Scientist: The target is an HPt domain-containing protein from Herbaspirillum: MNDNQYQHINPEPLLEAMGGDAAACRHMFGTFAQSAPATFGRLEDAIKADDAQQVKREAHSLKSMTALVGAGPLTDMLKAIEQQSRAEPPQSAQPQLPELKKLFAAVAGEVRHYVEQVGVPH

The starting nanobody, numbered sequentially along its chain, is: QVQLQESGGGLVQAGGSLRLSCAASGYTSNILLTAWYRQAPGKEREFVAAINVFGSTYYADSVKGRFTISRDNAKNTVYLQMNSLKPEDTAVYYCAALPLVDSRSKRYWGQGTQVTVSS

Colleague: All structures and outcomes here are computed predictions, with no experimental confirmation.

Scientist: In the binder's CDR2, F54 touches target T31, S64, M65 and L68, while Y58 touches target M18, A24 and H27. Does F54E with Y58W make a stronger binder, a weaker one, or no difference?

Colleague: A much weaker one, as predicted. The mutant cannot be placed reliably. A charge in a largely nonpolar patch may be costly, but either mutation could be responsible.

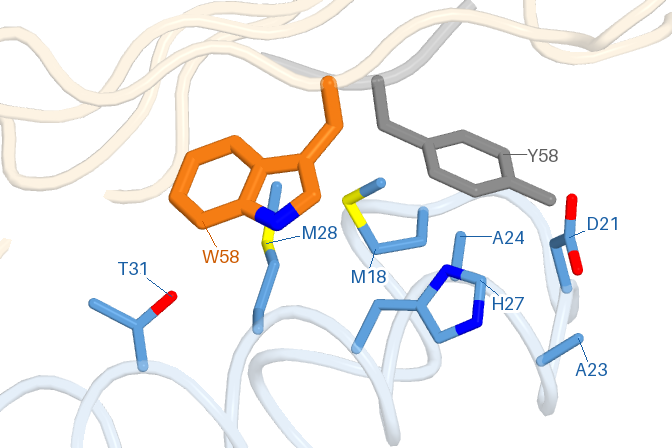
Y58W beside target M18, A24 and H27, with the old side chain gray, the new one orange and target residues blue. Only one of the repeated predictions is pictured each time, with dashes for its possible hydrogen bonds; a bond that most other predictions lack is treated as absent in the text.

Scientist: Binder S56 hydrogen-bonds to target H27. How would you describe the impact of S56H?

Colleague: Negative, the prediction says. Histidine rests against target T31 without that bond, and binder A50 loses target M18, although binder L32 gains target S64. Ring packing seems a poor substitute for the polar contact.

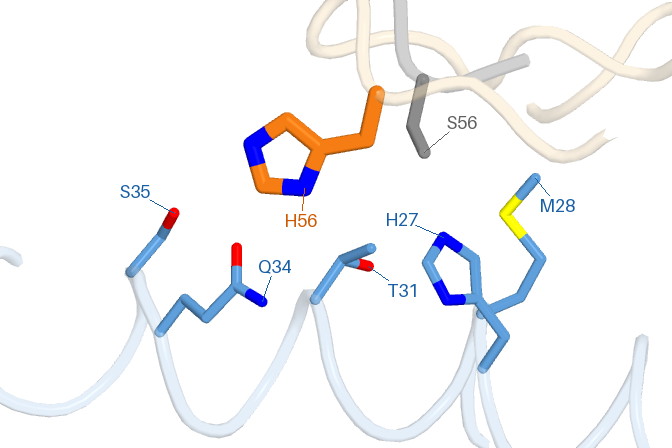
S56H near target H27 and T31.

Scientist: Binder T57 bonds through its backbone to target H27, and L98 in CDR3 touches target L14. Will T57Q with L98V engage the target more strongly?

Colleague: No, less strongly in the model. The backbone bond survives, but V98 meets target A17 instead of L14, and binder A50 loses target M18. Valine's shorter reach may matter, though its effect isn't isolated.

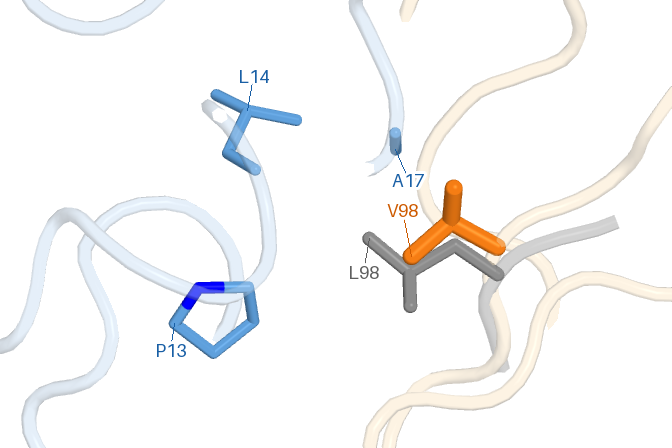
L98V near target P13, L14 and A17.

Scientist: F54P removes the binder's ring from target T31, S64, M65 and L68. Stronger, weaker or unchanged?

Colleague: Predicted weaker. Proline only grazes target M65, and binder S56 loses its bond to target H27. Proline probably covers too little of this patch and may also reshape the loop.

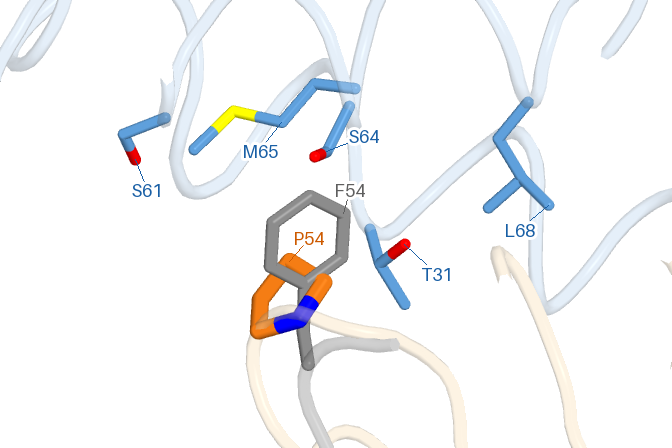
F54P near target T31, S64, M65 and L68.

Scientist: Binder S56 bonds to target H27, and Y58 lies against target M18, A24 and H27. What is the impact of S56W with Y58V?

Colleague: Strongly negative, as modelled. W56 leans on target T31, and V58 touches target M18, A24 and M28. Both lose target H27, as does the backbone of binder T57, so releasing that histidine may explain the drop.

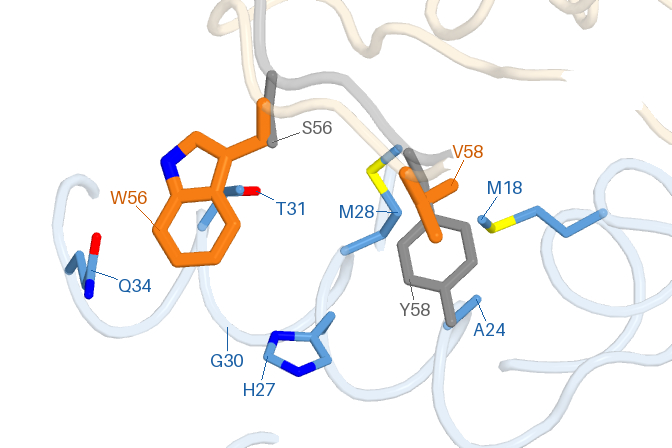
S56W and Y58V near target M18, A24, H27 and T31.

Scientist: N52 in CDR2 touches target M28 and L68 and hydrogen-bonds to target T31. Will N52W tighten binding?

Colleague: No, predicted binding is far weaker, with no dependable arrangement of the complex. Tryptophan is probably too large for the space asparagine occupies.

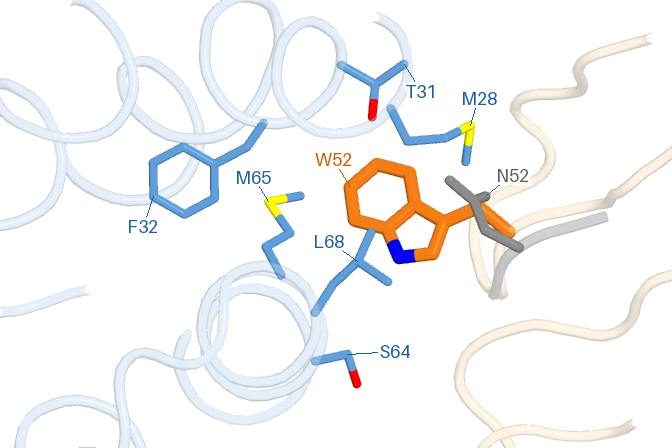
N52W near target M28, T31 and L68.

Scientist: Binder S56 bonds to target H27, while S105 in CDR3 has no steady contact. Is S56D with S105N stronger, weaker or the same?

Colleague: Stronger by prediction, making this the best design so far. D56 hydrogen-bonds to target T31, and N105 touches and bonds to target E16. Both offer plausible polar partners for these helix residues, so neither gets sole credit. Both carry forward.

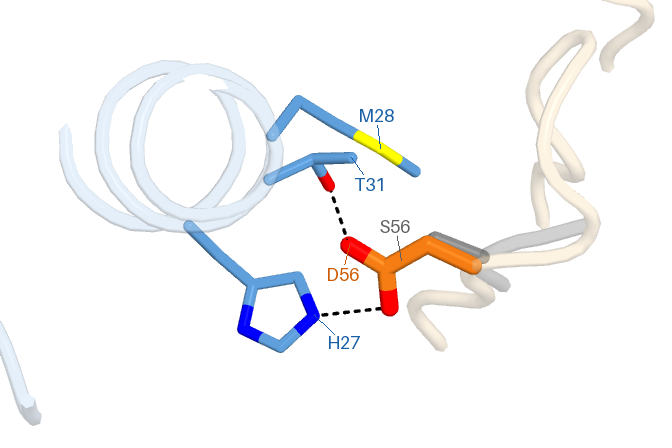
S56D near target H27, M28 and T31.

Scientist: Now binder V53 just brushes target S64, and D56 bonds to target T31. How would you describe V53L with the reversal D56S?

Colleague: Likely negative, according to the model. L53 contacts target S64 and L68, and S56 regains target H27, but binder F54 loses target S64. Leucine may displace its neighbor, or the acidic group may be missed.

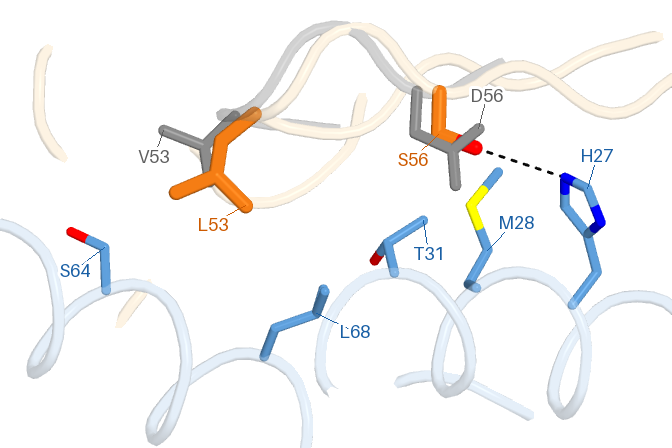
V53L and D56S near target H27, T31, S64 and L68.

Scientist: Binder F54 covers target T31, S64, M65 and L68, and S103 in CDR3 touches target P13. Will F54W with S103W hold more firmly?

Colleague: No, a looser hold is predicted. W54 loses target S64, and W103 lies against target A67, G70 and G72. Binder T57 and L98 lose target H27 and L14, respectively. Despite some gains elsewhere, the large rings may shift the fit.

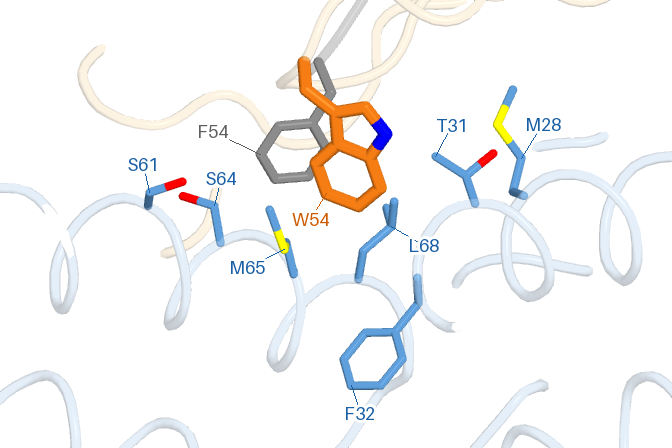
F54W near target T31, S64, M65 and L68.

Scientist: Y58F removes the hydroxyl from the binder's ring beside target M18, A24 and H27. Stronger, weaker or no change?

Colleague: Far weaker, as computed. The ring keeps those partners and adds target M28, but binder F54 and D56 lose target T31, and binder A50 loses target M18. The cost seems to fall on neighboring contacts.

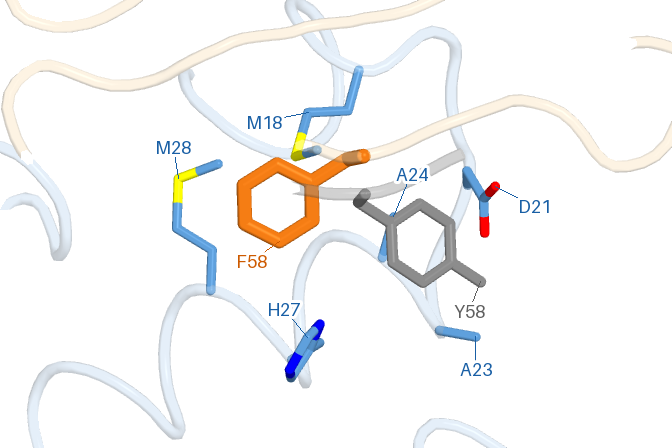
Y58F near target M18, A24, H27 and M28.

Scientist: Binder D56 hydrogen-bonds to target T31. What effect does D56Y have?

Colleague: A negative one is expected. Tyrosine lies against target T31 and Q34 without the bond, and binder F54 loses target T31. As with histidine, a ring appears to suit this polar spot poorly.

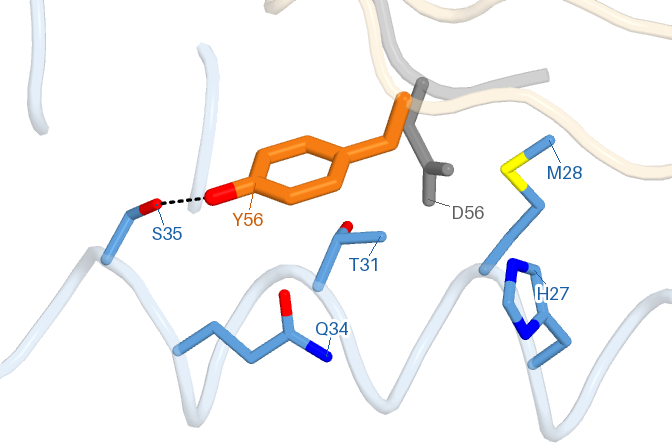
D56Y near target H27, T31 and Q34.

Scientist: Binder Y58 still touches target M18, A24 and H27. Will Y58W alone strengthen binding?

Colleague: No, modelled binding falls sharply. W58 adds target M28, but binder D56 and T57 lose their bonds to target T31 and H27. The larger ring may push that stretch of CDR2 out of position.

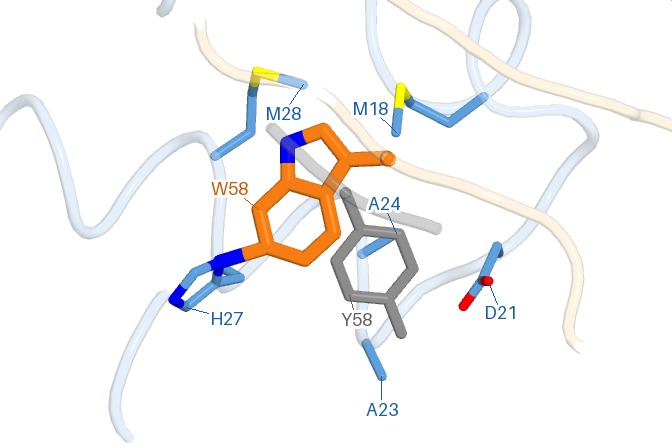
Y58W near target M18, A24, H27 and M28.

Scientist: Y58L replaces that same ring, and S103L replaces the binder's serine against target P13. Is the pair stronger, weaker or unchanged?

Colleague: Much weaker in the prediction. The mutant's placement is too uncertain for contacts to explain why, though losing the broad aromatic face may contribute.

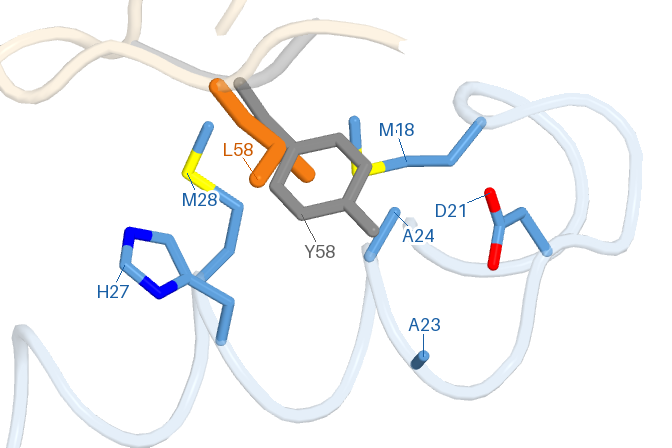
Y58L near target M18, A24 and H27.

Scientist: Binder D56 bonds to target T31, and Y58 meets target M18, A24 and H27. How would you describe D56E with Y58F?

Colleague: Positive, as predicted, and both join the best design so far. E56 bonds to target H27 and F58 adds target M28, although binder F54 loses target T31 and binder T57 its backbone bond. Since Y58F alone fares badly, glutamate makes the difference alongside F58, perhaps through its longer reach. Its effect alongside tyrosine is unknown.

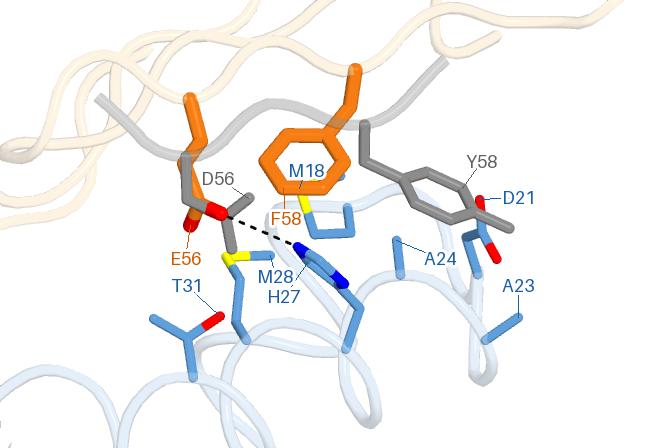
D56E and Y58F near target M18, H27, M28 and T31.

Scientist: L32 in CDR1 touches target A67 and L68, and binder F54 now touches target S64, M65 and L68. Will L32Q with F54I engage more strongly?

Colleague: No, far less strongly in the model, and no reliable binding position emerges. Adding polarity and removing a ring may spoil the nonpolar cover over target L68, but the effects can't be separated.

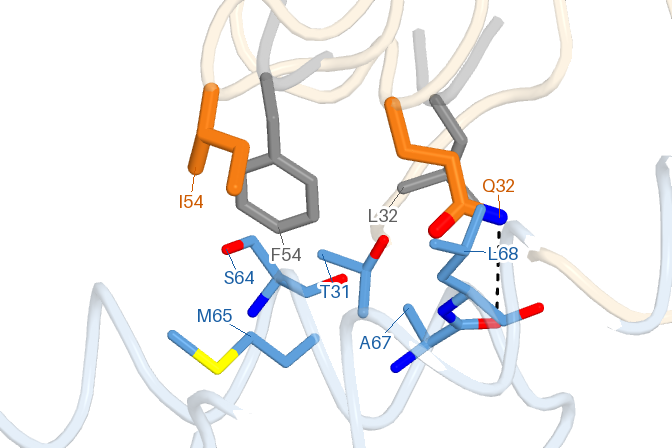
L32Q and F54I near target S64, M65, A67 and L68.

Scientist: Binder N52 now rests against target M28. Where does N52F belong: stronger, weaker or unchanged?

Colleague: Predicted far weaker. F52 reaches target L14, M18, M28 and L68, but binder L33 loses both methionines, and framework Y37 loses its bond to target E16's backbone. Like tryptophan, it probably crowds this space.

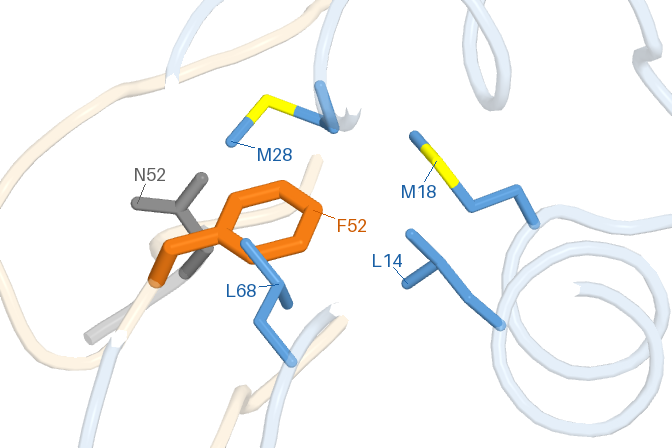
N52F near target L14, M18, M28 and L68.

Scientist: R107 in CDR3 lies against target E16 and A17. What is the impact of R107L?

Colleague: Positive by prediction, so it is kept. L107 touches only target A17, while binder F54 regains target T31 and binder L98 loses target A17. Leucine may suit the alanine's nonpolar surface better, though the contacts don't clearly explain the gain.

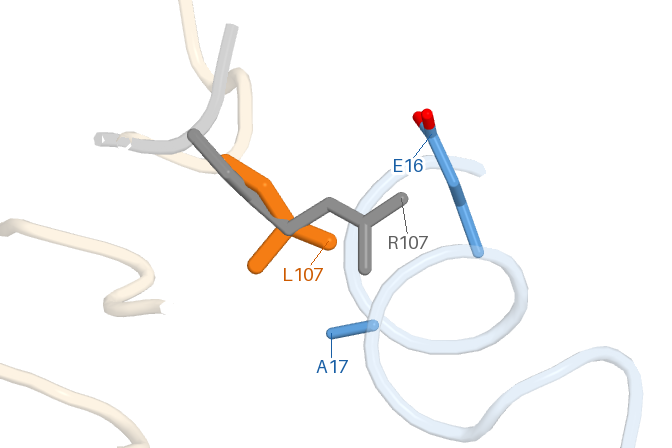
R107L near target E16 and A17.

Scientist: Which design is best overall?

Colleague: The one carrying S56E, Y58F, S105N and R107L, which has a confidently modelled interface and is predicted to bind far better than the start: QVQLQESGGGLVQAGGSLRLSCAASGYTSNILLTAWYRQAPGKEREFVAAINVFGETFYADSVKGRFTISRDNAKNTVYLQMNSLKPEDTAVYYCAALPLVDSRNKLYWGQGTQVTVSS

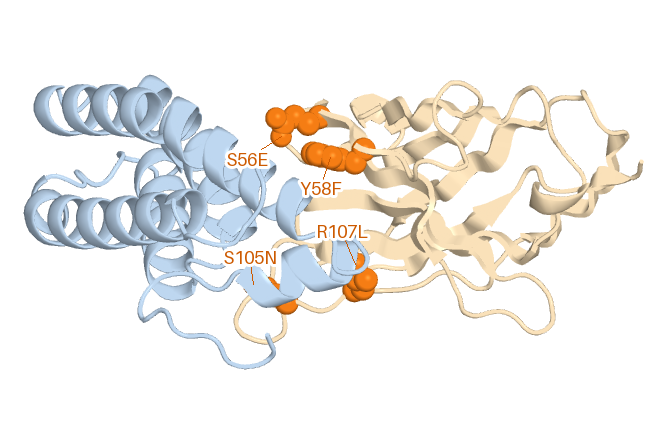
The final complex, with the target pale blue, the binder pale orange and side chains that differ from the start as orange spheres.

Scientist: What does this target want from a binder?

Colleague: The predictions favor nonpolar cover for its helices. Binder L33, F47, A50 and F58 gather around target M18, while binder L32 and F54 cover target L68 and its neighbors. In CDR3, L98 meets target P13 and L14, L100 meets target K63 and A67, and L107 meets target A17.

They also favor well-placed hydrogen bonds. In the final design, binder E56 reaches target H27 and T31, and binder Y37 holds the target backbone around A17. Binder N105 ends up against target P13, though its own contribution is unknown.

In CDR2, they favor compact asparagine at 52, phenylalanine at 54, and an acid at 56 matched to the ring at 58: aspartate with tyrosine or, better, glutamate with phenylalanine. They disfavor rings at 52 or 56, proline at 54 and tryptophan at 58, and mutants with valine or leucine at 58 also fare badly, though never in isolation. Extra contacts from a bulky side chain tend not to pay when its neighbors lose theirs.